The target is the ribosomal subunit interface protein from Magnetovibrio, possibly only one domain of it.

Target sequence: MQVPVQVSFHGCDHSDAIQSLILDRIDKIEAKYGRFTHCRVVVELPHKSPTQGKLFHINIDMGVPGSGDIVHHDRGQNPAHEDVHVALRDAFGAVENQLDKVLTKRRDEQRKAVS

Starting binder, a 72-residue minibinder: SPRTRIVTARFRDERGREYTAVIKTVREDDGLTGYVLITVFSPDGTDSLTYLSRNPNIDKEAIIREQIRELQ

Predicted complex (target, then binder):
């Protein structure tokens, strides 16, 4: 199987509009950080509880060549995540923070090994 | 302008459950570049999985079968 971009909606309706926003954000991340080996995004609405609201959980798995996988899985009860756009913004922000840390560490280790 | 083709097909798993696949192929004017989006919906419509490839000439049925295995 080729290792492509995959988007999954679990426990909530498929949305072409949200999918397009996700794909556009992944394109921007690749432009900034370089090509990845794979990327999987899951938009999840667990349990569909009307009393707790519909809190979206966003799961992102991203393969970074030479560094292994970046993984972000929502587990919290952030009330702002009733808005799927806020949930997506927060999840991709967390992934970019992890990418910054991983790529900075790899560059520093490469400099020490060469010096 | 890019040319878009959308195809909808039904697929059954080994237990007889029916999945709907929507294949969107977008080709640029050169006929060589583009992408394909393949979306498979679970039988009750509550889950979906979309696969994006920048190669519009991939084996679409093989991808759909893998998506069905993942949705099971």
């Amino acid at each position: 199987m080729q290792v492509p971009v995959q988007v999954s909606f679990h426990g909530c309706d498929h949305s072409d509009a949200i999918q397009s926003l996700i794909l556009d954000r992944i394109d921007k991340i690749e432009a900034k950080y370089g090509r990845f080996t794979h990327c999987r995004v899951v938009v999840e609405l667990p349990h569909k509880s009307p009393t707790q609201g519909k809190l979206f959980h966003i799961n992102i798995d991203m393969g970074v060549p030479g560094s292994g996988d970046i993984v972000h899985h929502d587990r919290g009860q952030n009330p702002a995540h009733e808005d799927v756009h806020v949930a997506l913004r927060d999840a991709f922000g967390a992934v970019e923070n992890q990418l910054d840390k991983v790529l900075t560490k790899r560059r520093d280790e490469q400099r020490k090994a060469v010096s | 302008s890019p040319r878009t083709r959308i195809v909808t097909a039904r697929f059954r798993d080994e237990r007889g459950r029916e999945y709907t696949a929507v294949i969107k192929t977008v080709r640029e004017d050169d006929g060589l570049t583009g992408y394909v989006l393949i979306t498979v919906f679970s039988p009750d419509g509550t889950d979906s999985l979309t696969y994006l490839s920048r190669n519009p000439n991939i084996d679409k049925e093989a991808i759909i079968r893998e998506q069905i295995r993942e949705l099971q």

No binding was measured: every structure and every effect described here is the output of a structure prediction model.

The first mutant carries the swap Tyr51→Trp, in the binder's fourth strand. In the starting design, which serves as the first parent sequence, Tyr51 lies against the target's Pro4 and Gln6. The mutant is predicted to bind much more weakly, and the parent sequence stays as it is. The model settles on no reliable placement for this variant, so no new contacts can be read for Trp51. Both side chains are aromatic, but tryptophan is bulkier and lacks tyrosine's hydroxyl group; one or both differences may make it a poor fit beside Pro4 and Gln6.

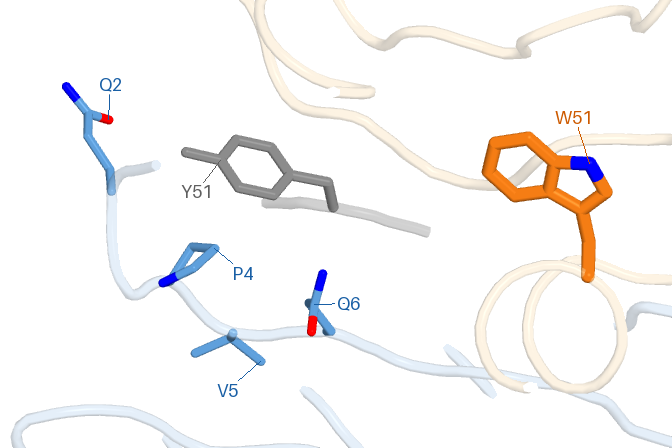
Close-up of Tyr51→Trp, with the variant laid onto the earlier design's pose: old side chain gray, new one orange, and target residues Gln2, Pro4, Val5 and Gln6 blue. Throughout, dashed lines are the polar contacts of just the one model drawn; the text goes by what most predictions agree on, which may be fewer bonds.

Two residues earlier in the same strand, the binder's Leu49 rests against the target's Ser8. The swap here is Leu49→Tyr. This mutant scores far below the parent sequence, which is retained. Tyr49 turns to the target's Gln6 instead, with a hydrogen bond and side-chain contact, while the contact with Ser8 disappears. Two interactions elsewhere go too: the hydrogen bond from the backbone of the binder's Ser48 to the target's Ser8, and the salt bridge between the binder's Glu70 and the target's Arg40. Tyrosine is much larger than leucine, so the new contact probably comes at the cost of disturbing its surroundings.

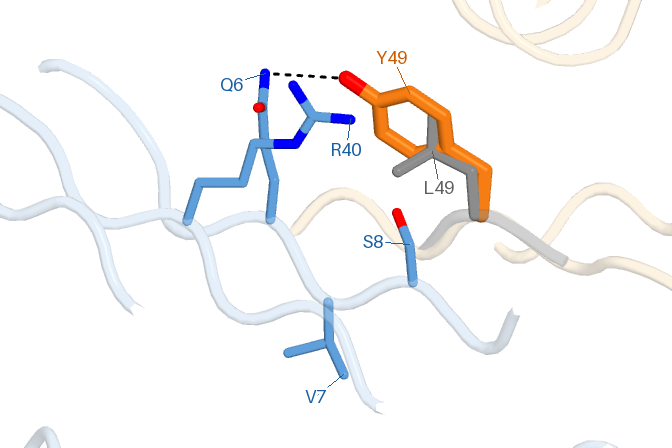
Close-up of Leu49→Tyr, with target residues Gln6, Val7, Ser8 and Arg40.

Thr50→Gln changes a binder residue with several roles. Thr50 pairs with the target's Val7 through a backbone-to-backbone hydrogen bond, and it also hydrogen-bonds to and touches Gln19 of the target. The swap is predicted to be strongly deleterious, so Thr50 remains. The predicted complex is too uncertain to show what Gln50 touches. Glutamine is also polar, so polarity alone does not preserve the interaction; its longer side chain may not fit where the compact threonine sits.

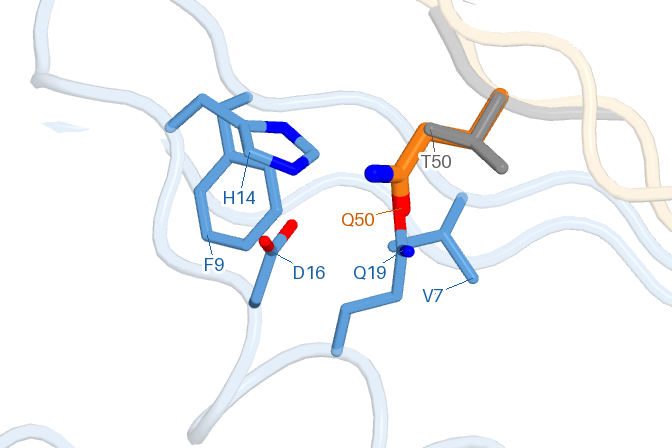
Close-up of Thr50→Gln, with the variant laid onto the earlier design's pose and target residues Val7, Phe9, His14, Asp16 and Gln19.

In the next mutant, Leu52→Arg replaces a greasy side chain with a long, positively charged one. Leu52 sits in the binder's fourth strand, where it contacts the target's Val5 and shares a backbone-to-backbone hydrogen bond with it. The mutant is predicted to bind more tightly than the parent sequence, by a plain margin, and Arg52 is carried forward. It keeps both interactions with Val5, adds contact with the target's Leu23, and forms a salt bridge with the target's Asp27. The likely reason is charge: arginine can pair with the acidic Asp27, which leucine cannot, while its long carbon chain still lies against greasy neighbors.

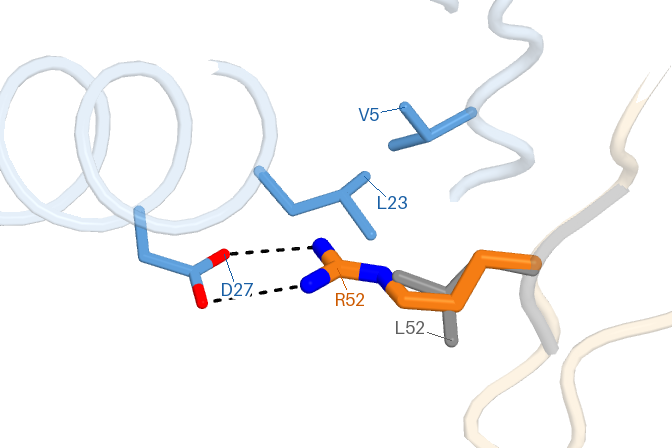
Close-up of Leu52→Arg, with target residues Val5, Leu23 and Asp27.

With Arg52 now in the parent sequence, the swap Arg54→Glu reverses the charge in the loop that follows the strand. The binder's Arg54 makes a salt bridge with the target's Asp27, touches Gln2, and hydrogen-bonds to Gln2 through its own backbone. The swap is expected to reduce affinity, and Arg54 is kept. Glu54 finds a different partner, forming a salt bridge with the target's Arg35, but its interactions with Asp27 and Gln2 are gone. The binder's Leu49 also loses its contact with Ser8. A negative side chain cannot form a salt bridge with Asp27, and the new pairing with Arg35 apparently does not make up for that.

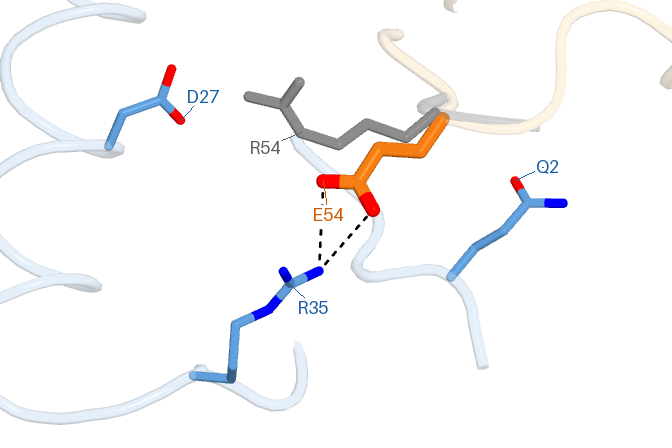
Close-up of Arg54→Glu, with target residues Gln2, Asp27 and Arg35.

Asp47→Ser shortens a side chain at the start of the binder's fourth strand. Asp47 hydrogen-bonds to and touches the target's His10, and its side chain also hydrogen-bonds to the backbone of Gly11. The swap is predicted to be neutral, and the parent sequence is unchanged. Ser47 keeps the hydrogen bond to His10 but drops the other interactions. Serine is small and uncharged yet still polar, which suggests that neither the negative charge nor the full set of contacts is essential here.

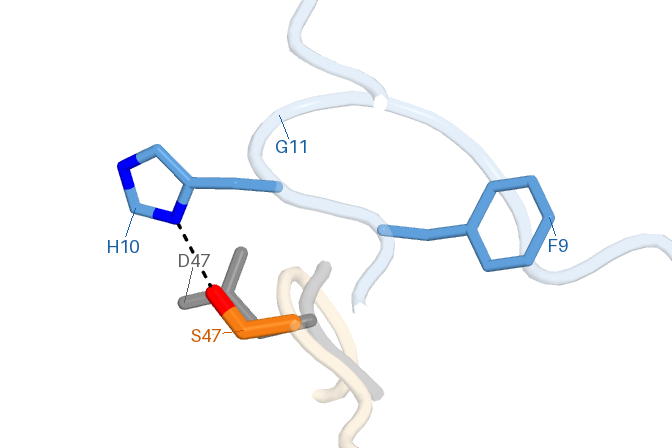
Close-up of Asp47→Ser, with target residues Phe9, His10 and Gly11.

The swap Arg52→Asn returns to the position already changed from leucine. Arg52 pairs with the target's Val5 through the backbone, lies against Val5 and Leu23, and holds its salt bridge with Asp27. The mutant scores far below the parent sequence, and Arg52 stays. The model gives no dependable view of the contacts around Asn52. Asparagine has neither arginine's charge and reach nor leucine's greasy surface, so it probably serves neither the acidic Asp27 nor the hydrophobic Val5 and Leu23 well.

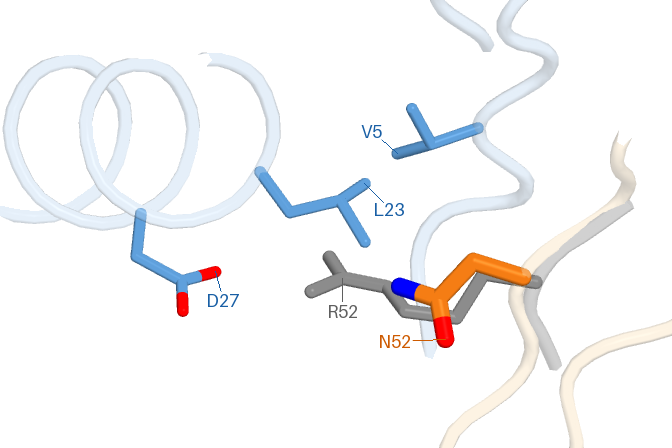
Close-up of Arg52→Asn, with target residues Val5, Leu23 and Asp27.

Another mutant tests Leu49→Pro, again at the binder residue that rests against the target's Ser8. A strongly deleterious effect is predicted, and Leu49 is retained. With the variant's placement unresolved, no contacts can be assigned to Pro49. Proline has a rigid ring and no backbone hydrogen to offer for hydrogen bonding, so it is likely to disrupt the strand itself, whatever it does to the contact with Ser8.

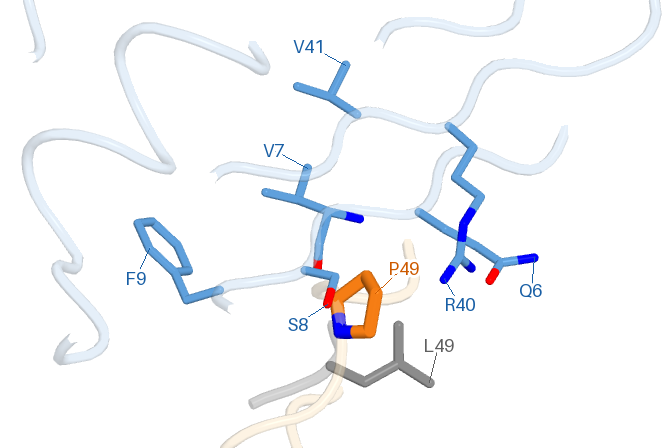
Close-up of Leu49→Pro, with the variant laid onto the earlier design's pose and target residues Gln6, Val7, Ser8, Phe9, Arg40 and Val41.

Leu37→Phe moves attention to the binder's third strand, where Leu37 sits against the target's Leu23. The mutant is predicted to bind more weakly, and the parent sequence is kept. Phe37 still touches Leu23, so the direct contact survives. The losses lie elsewhere in the binder: Ser48's backbone hydrogen bond to the target's Ser8, Arg52's contact with Val5, and Arg54's salt bridge with Asp27. Phenylalanine is as greasy as the site would seem to want, but it is larger, and its bulk may push neighboring parts of the interface out of place.

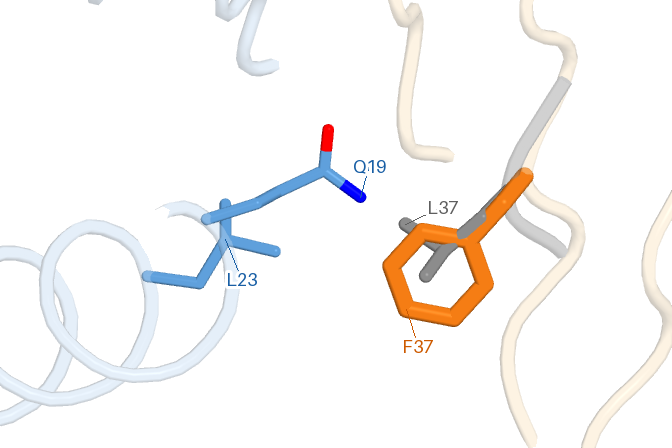
Close-up of Leu37→Phe, with target residues Gln19 and Leu23.

Arg54→Thr returns to the loop after the fourth strand, replacing the binder's arginine with a short, neutral residue. The parent residue's interactions are the salt bridge with the target's Asp27 and the contact and backbone hydrogen bond with Gln2. This mutant scores below the parent sequence, so Arg54 stays. Thr54 only grazes the target's Met1 and Gln2. Two contacts elsewhere also vanish, that of the binder's Leu37 with Leu23 and that of Arg52 with Val5. Threonine carries no charge with which to pair with Asp27, which is the simplest explanation for the loss.

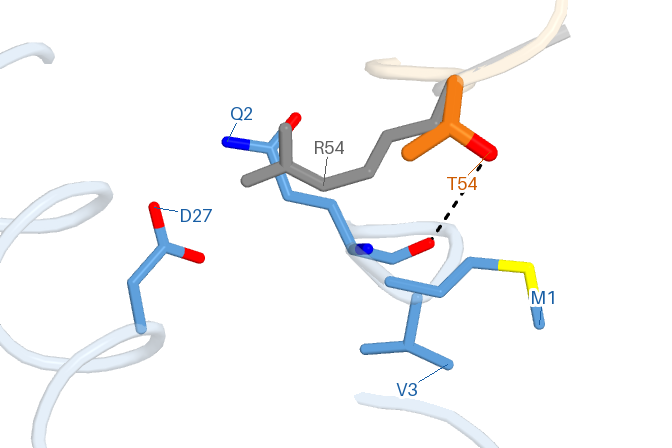
Close-up of Arg54→Thr, with target residues Met1, Gln2, Val3 and Asp27.

Gly45→Glu changes a loop residue between the binder's third and fourth strands. Gly45 has no lasting contact with the target. The swap is predicted to be strongly deleterious, and glycine is kept. The variant's pose is too uncertain to interpret, and the parent's contacts do not explain the result. One possibility is that the loop relies on the backbone freedom that glycine, with no side chain, provides.

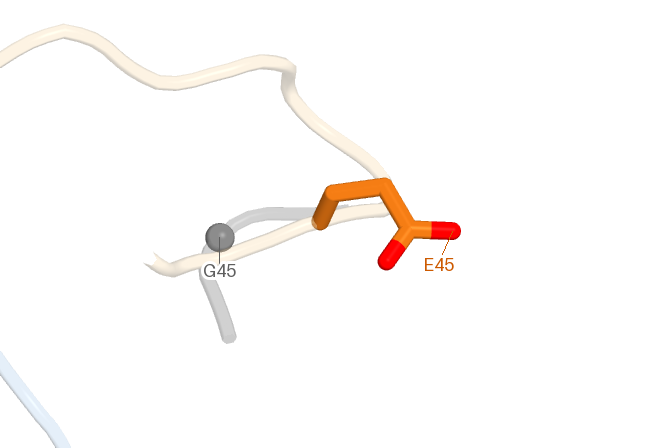
Close-up of Gly45→Glu, with the variant laid onto the earlier design's pose and no target residue close enough to be drawn.

In Glu14→Ser, a charged residue in another binder loop becomes a small polar one. Glu14 makes no steady contact with the target. The mutant scores level with the parent sequence, which is not replaced. Ser14 makes no steady contact either, so the interface probably does not depend on the side chain at this position.

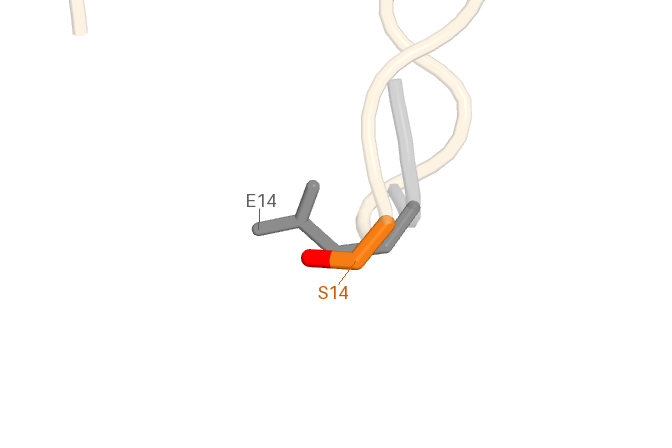
Close-up of Glu14→Ser, with no target residue close enough to be drawn.

The swap Leu37→Ile exchanges one greasy side chain for another of the same size but different branching. Leu37, in the binder's third strand, again starts out against the target's Leu23. Affinity is expected to fall sharply, and leucine remains in the parent sequence. No trustworthy contacts can be given for Ile37. Since size and greasiness are matched, the different branching is the obvious suspect, though the contacts cannot confirm it.

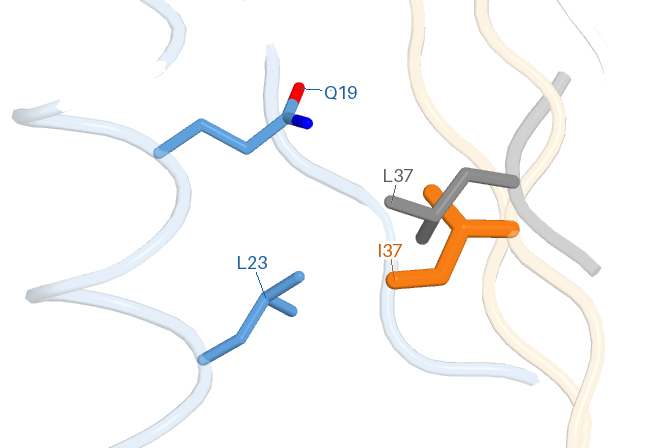
Close-up of Leu37→Ile, with target residues Gln19 and Leu23.

Asp47→Pro places a rigid residue at the start of the binder's fourth strand. Asp47 still has its hydrogen bonds to the target's His10 and to the backbone of Gly11, along with its contact with His10. The mutant is predicted to bind much more weakly, and Asp47 stays. The model does not commit to a pose for the variant. Serine was tolerated here, so the loss of aspartate's charge is an unlikely cause; proline's rigidity is a better candidate.

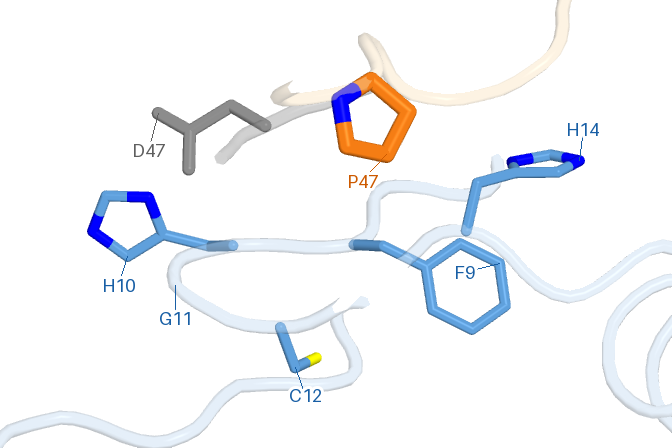
Close-up of Asp47→Pro, with the variant laid onto the earlier design's pose and target residues Phe9, His10, Gly11, Cys12 and His14.

Ser53→Tyr puts a large aromatic side chain near the end of the binder's fourth strand, where Ser53 makes only slight contact with the target's Gln2. The swap is predicted to be strongly beneficial, and Tyr53 joins Arg52 in the parent sequence. Tyr53 lies against the target's Gln2 and Pro4. Around it, the binder's Tyr51 gains contact with Gln6, and Arg54 gains a salt bridge with Glu30, although it also comes close to the like-charged Arg35. Leu49's contact with Ser8 and Arg54's contact with Gln2 are lost. The likely advantage is size: the aromatic ring covers target surface that serine is too small to reach.

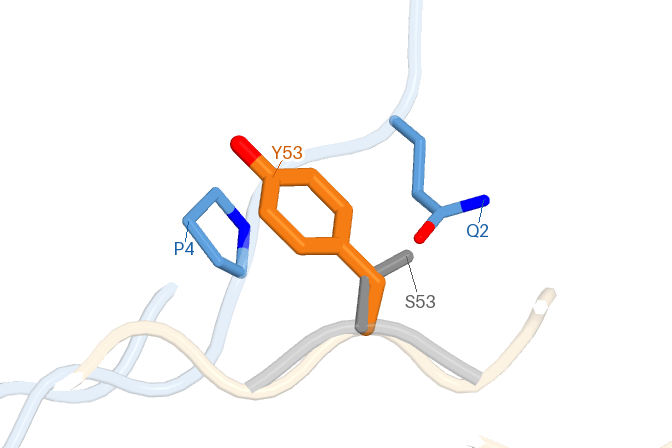
Close-up of Ser53→Tyr, with target residues Gln2 and Pro4.

Asp47→Gln is made in the parent sequence that now holds both Arg52 and Tyr53. Asp47 hydrogen-bonds to and touches the target's His10, and its side chain hydrogen-bonds to the backbone of Gly11. The predicted effect is neutral, and aspartate is kept. Gln47 retains the contact with His10, but neither hydrogen bond remains. As with serine, a flexible polar residue seems acceptable here without the negative charge.

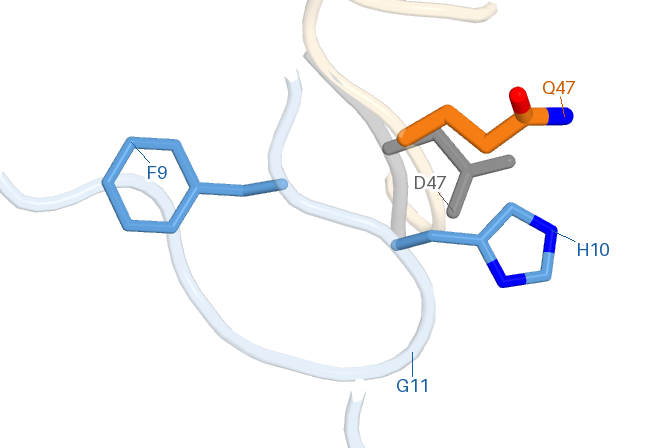
Close-up of Asp47→Gln, with target residues Phe9, His10 and Gly11.

Glu70→Gln removes a negative charge from the binder's helix. In the current parent sequence, Glu70 makes only marginal contact with the target's Gln6. The mutant is predicted to bind about as well as the parent sequence, which stands. Gln70 touches Gln6 just as lightly. Elsewhere, the backbones of the binder's Arg54 and Asn55 gain hydrogen bonds to Gln2, while the backbone of Ser48 loses its bond to Ser8. With so little contact at this position, the charge probably matters little.

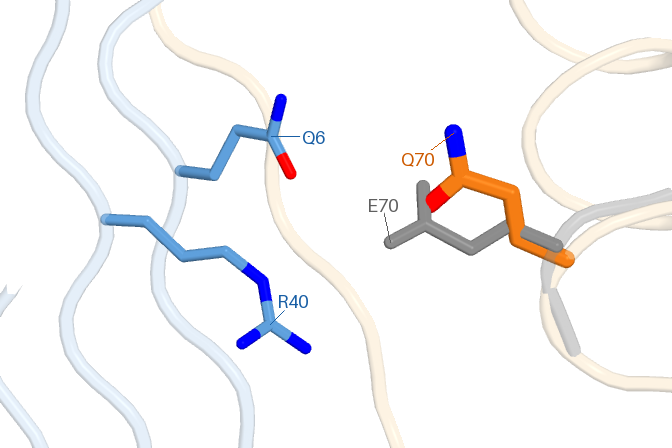
Close-up of Glu70→Gln, with target residues Gln6 and Arg40.

Leu37→Ile is tried once more, now with Tyr53 present. Leu37 rests against the target's Leu23 as before. This time the swap is predicted to be neutral, and leucine is kept. Ile37 meets the target's Gln19 and Leu23 only lightly, while the binder's Thr50 gains contact with Val7. Tyr53 is the only difference between this parent sequence and the one in which the same swap was strongly deleterious. Its added contacts may make the complex more tolerant, but that remains an inference.

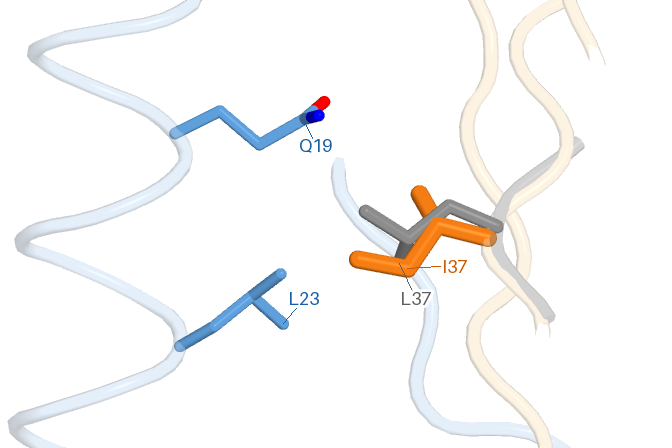
Close-up of Leu37→Ile, with target residues Gln19 and Leu23.

The best design overall is therefore the starting binder with two swaps, Leu52→Arg and Ser53→Tyr. It is predicted to bind far more tightly than the starting design.

Final binder: SPRTRIVTARFRDERGREYTAVIKTVREDDGLTGYVLITVFSPDGTDSLTYRYRNPNIDKEAIIREQIRELQ

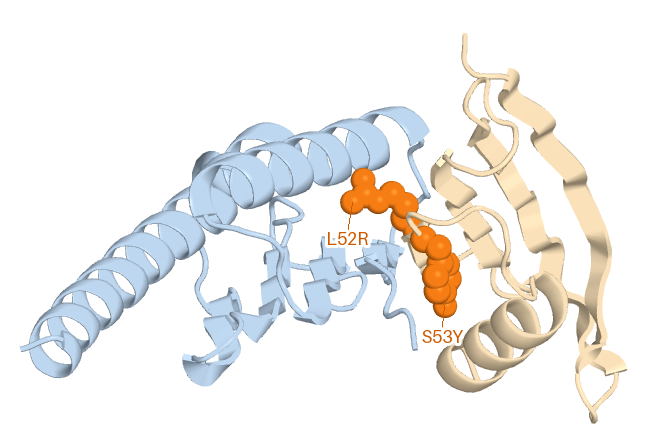
The whole final complex, with the target pale blue, the binder pale orange, and the side chains that differ from the start shown as orange spheres.

What the predictions favor for this target is a binder strand that pairs with the target's strand from Val5 to Phe9. In the final design, Ser48, Thr50 and Arg52 of the binder make backbone-to-backbone hydrogen bonds with Phe9, Val7 and Val5 respectively. Substitutions within this strand therefore need care. Proline was strongly deleterious at both positions where it was tried, 47 and 49.

The clearest side-chain preferences lie toward the end of that strand. Position 52 favors a long, positive residue that can reach Asp27 while lying against Val5 and Leu23; arginine outscored leucine, and asparagine did far worse than arginine. Position 53 favors a large aromatic residue against Gln2 and Pro4, though only tyrosine was compared with serine. Position 54 favors arginine, which can pair with Asp27 and, in the final design, Glu30. Neither a negative nor a short neutral replacement matched it.

Other positions call for restraint. Tyrosine at 51 and threonine at 50 are best kept, although only one alternative was tested at each. Leucine at 49 outperformed both tyrosine and proline, even though its contact with Ser8 is absent from the final design. At 37, a greasy residue of leucine's size suits the neighboring Leu23: phenylalanine was worse, and the verdict on isoleucine depended on the surrounding design. Position 47 accepts aspartate, serine or glutamine near His10. Glycine at 45 is worth preserving, for reasons the contacts do not reveal. Positions 14 and 70 tolerated the single change tried at each, which makes them reasonable places to adjust other properties of the binder.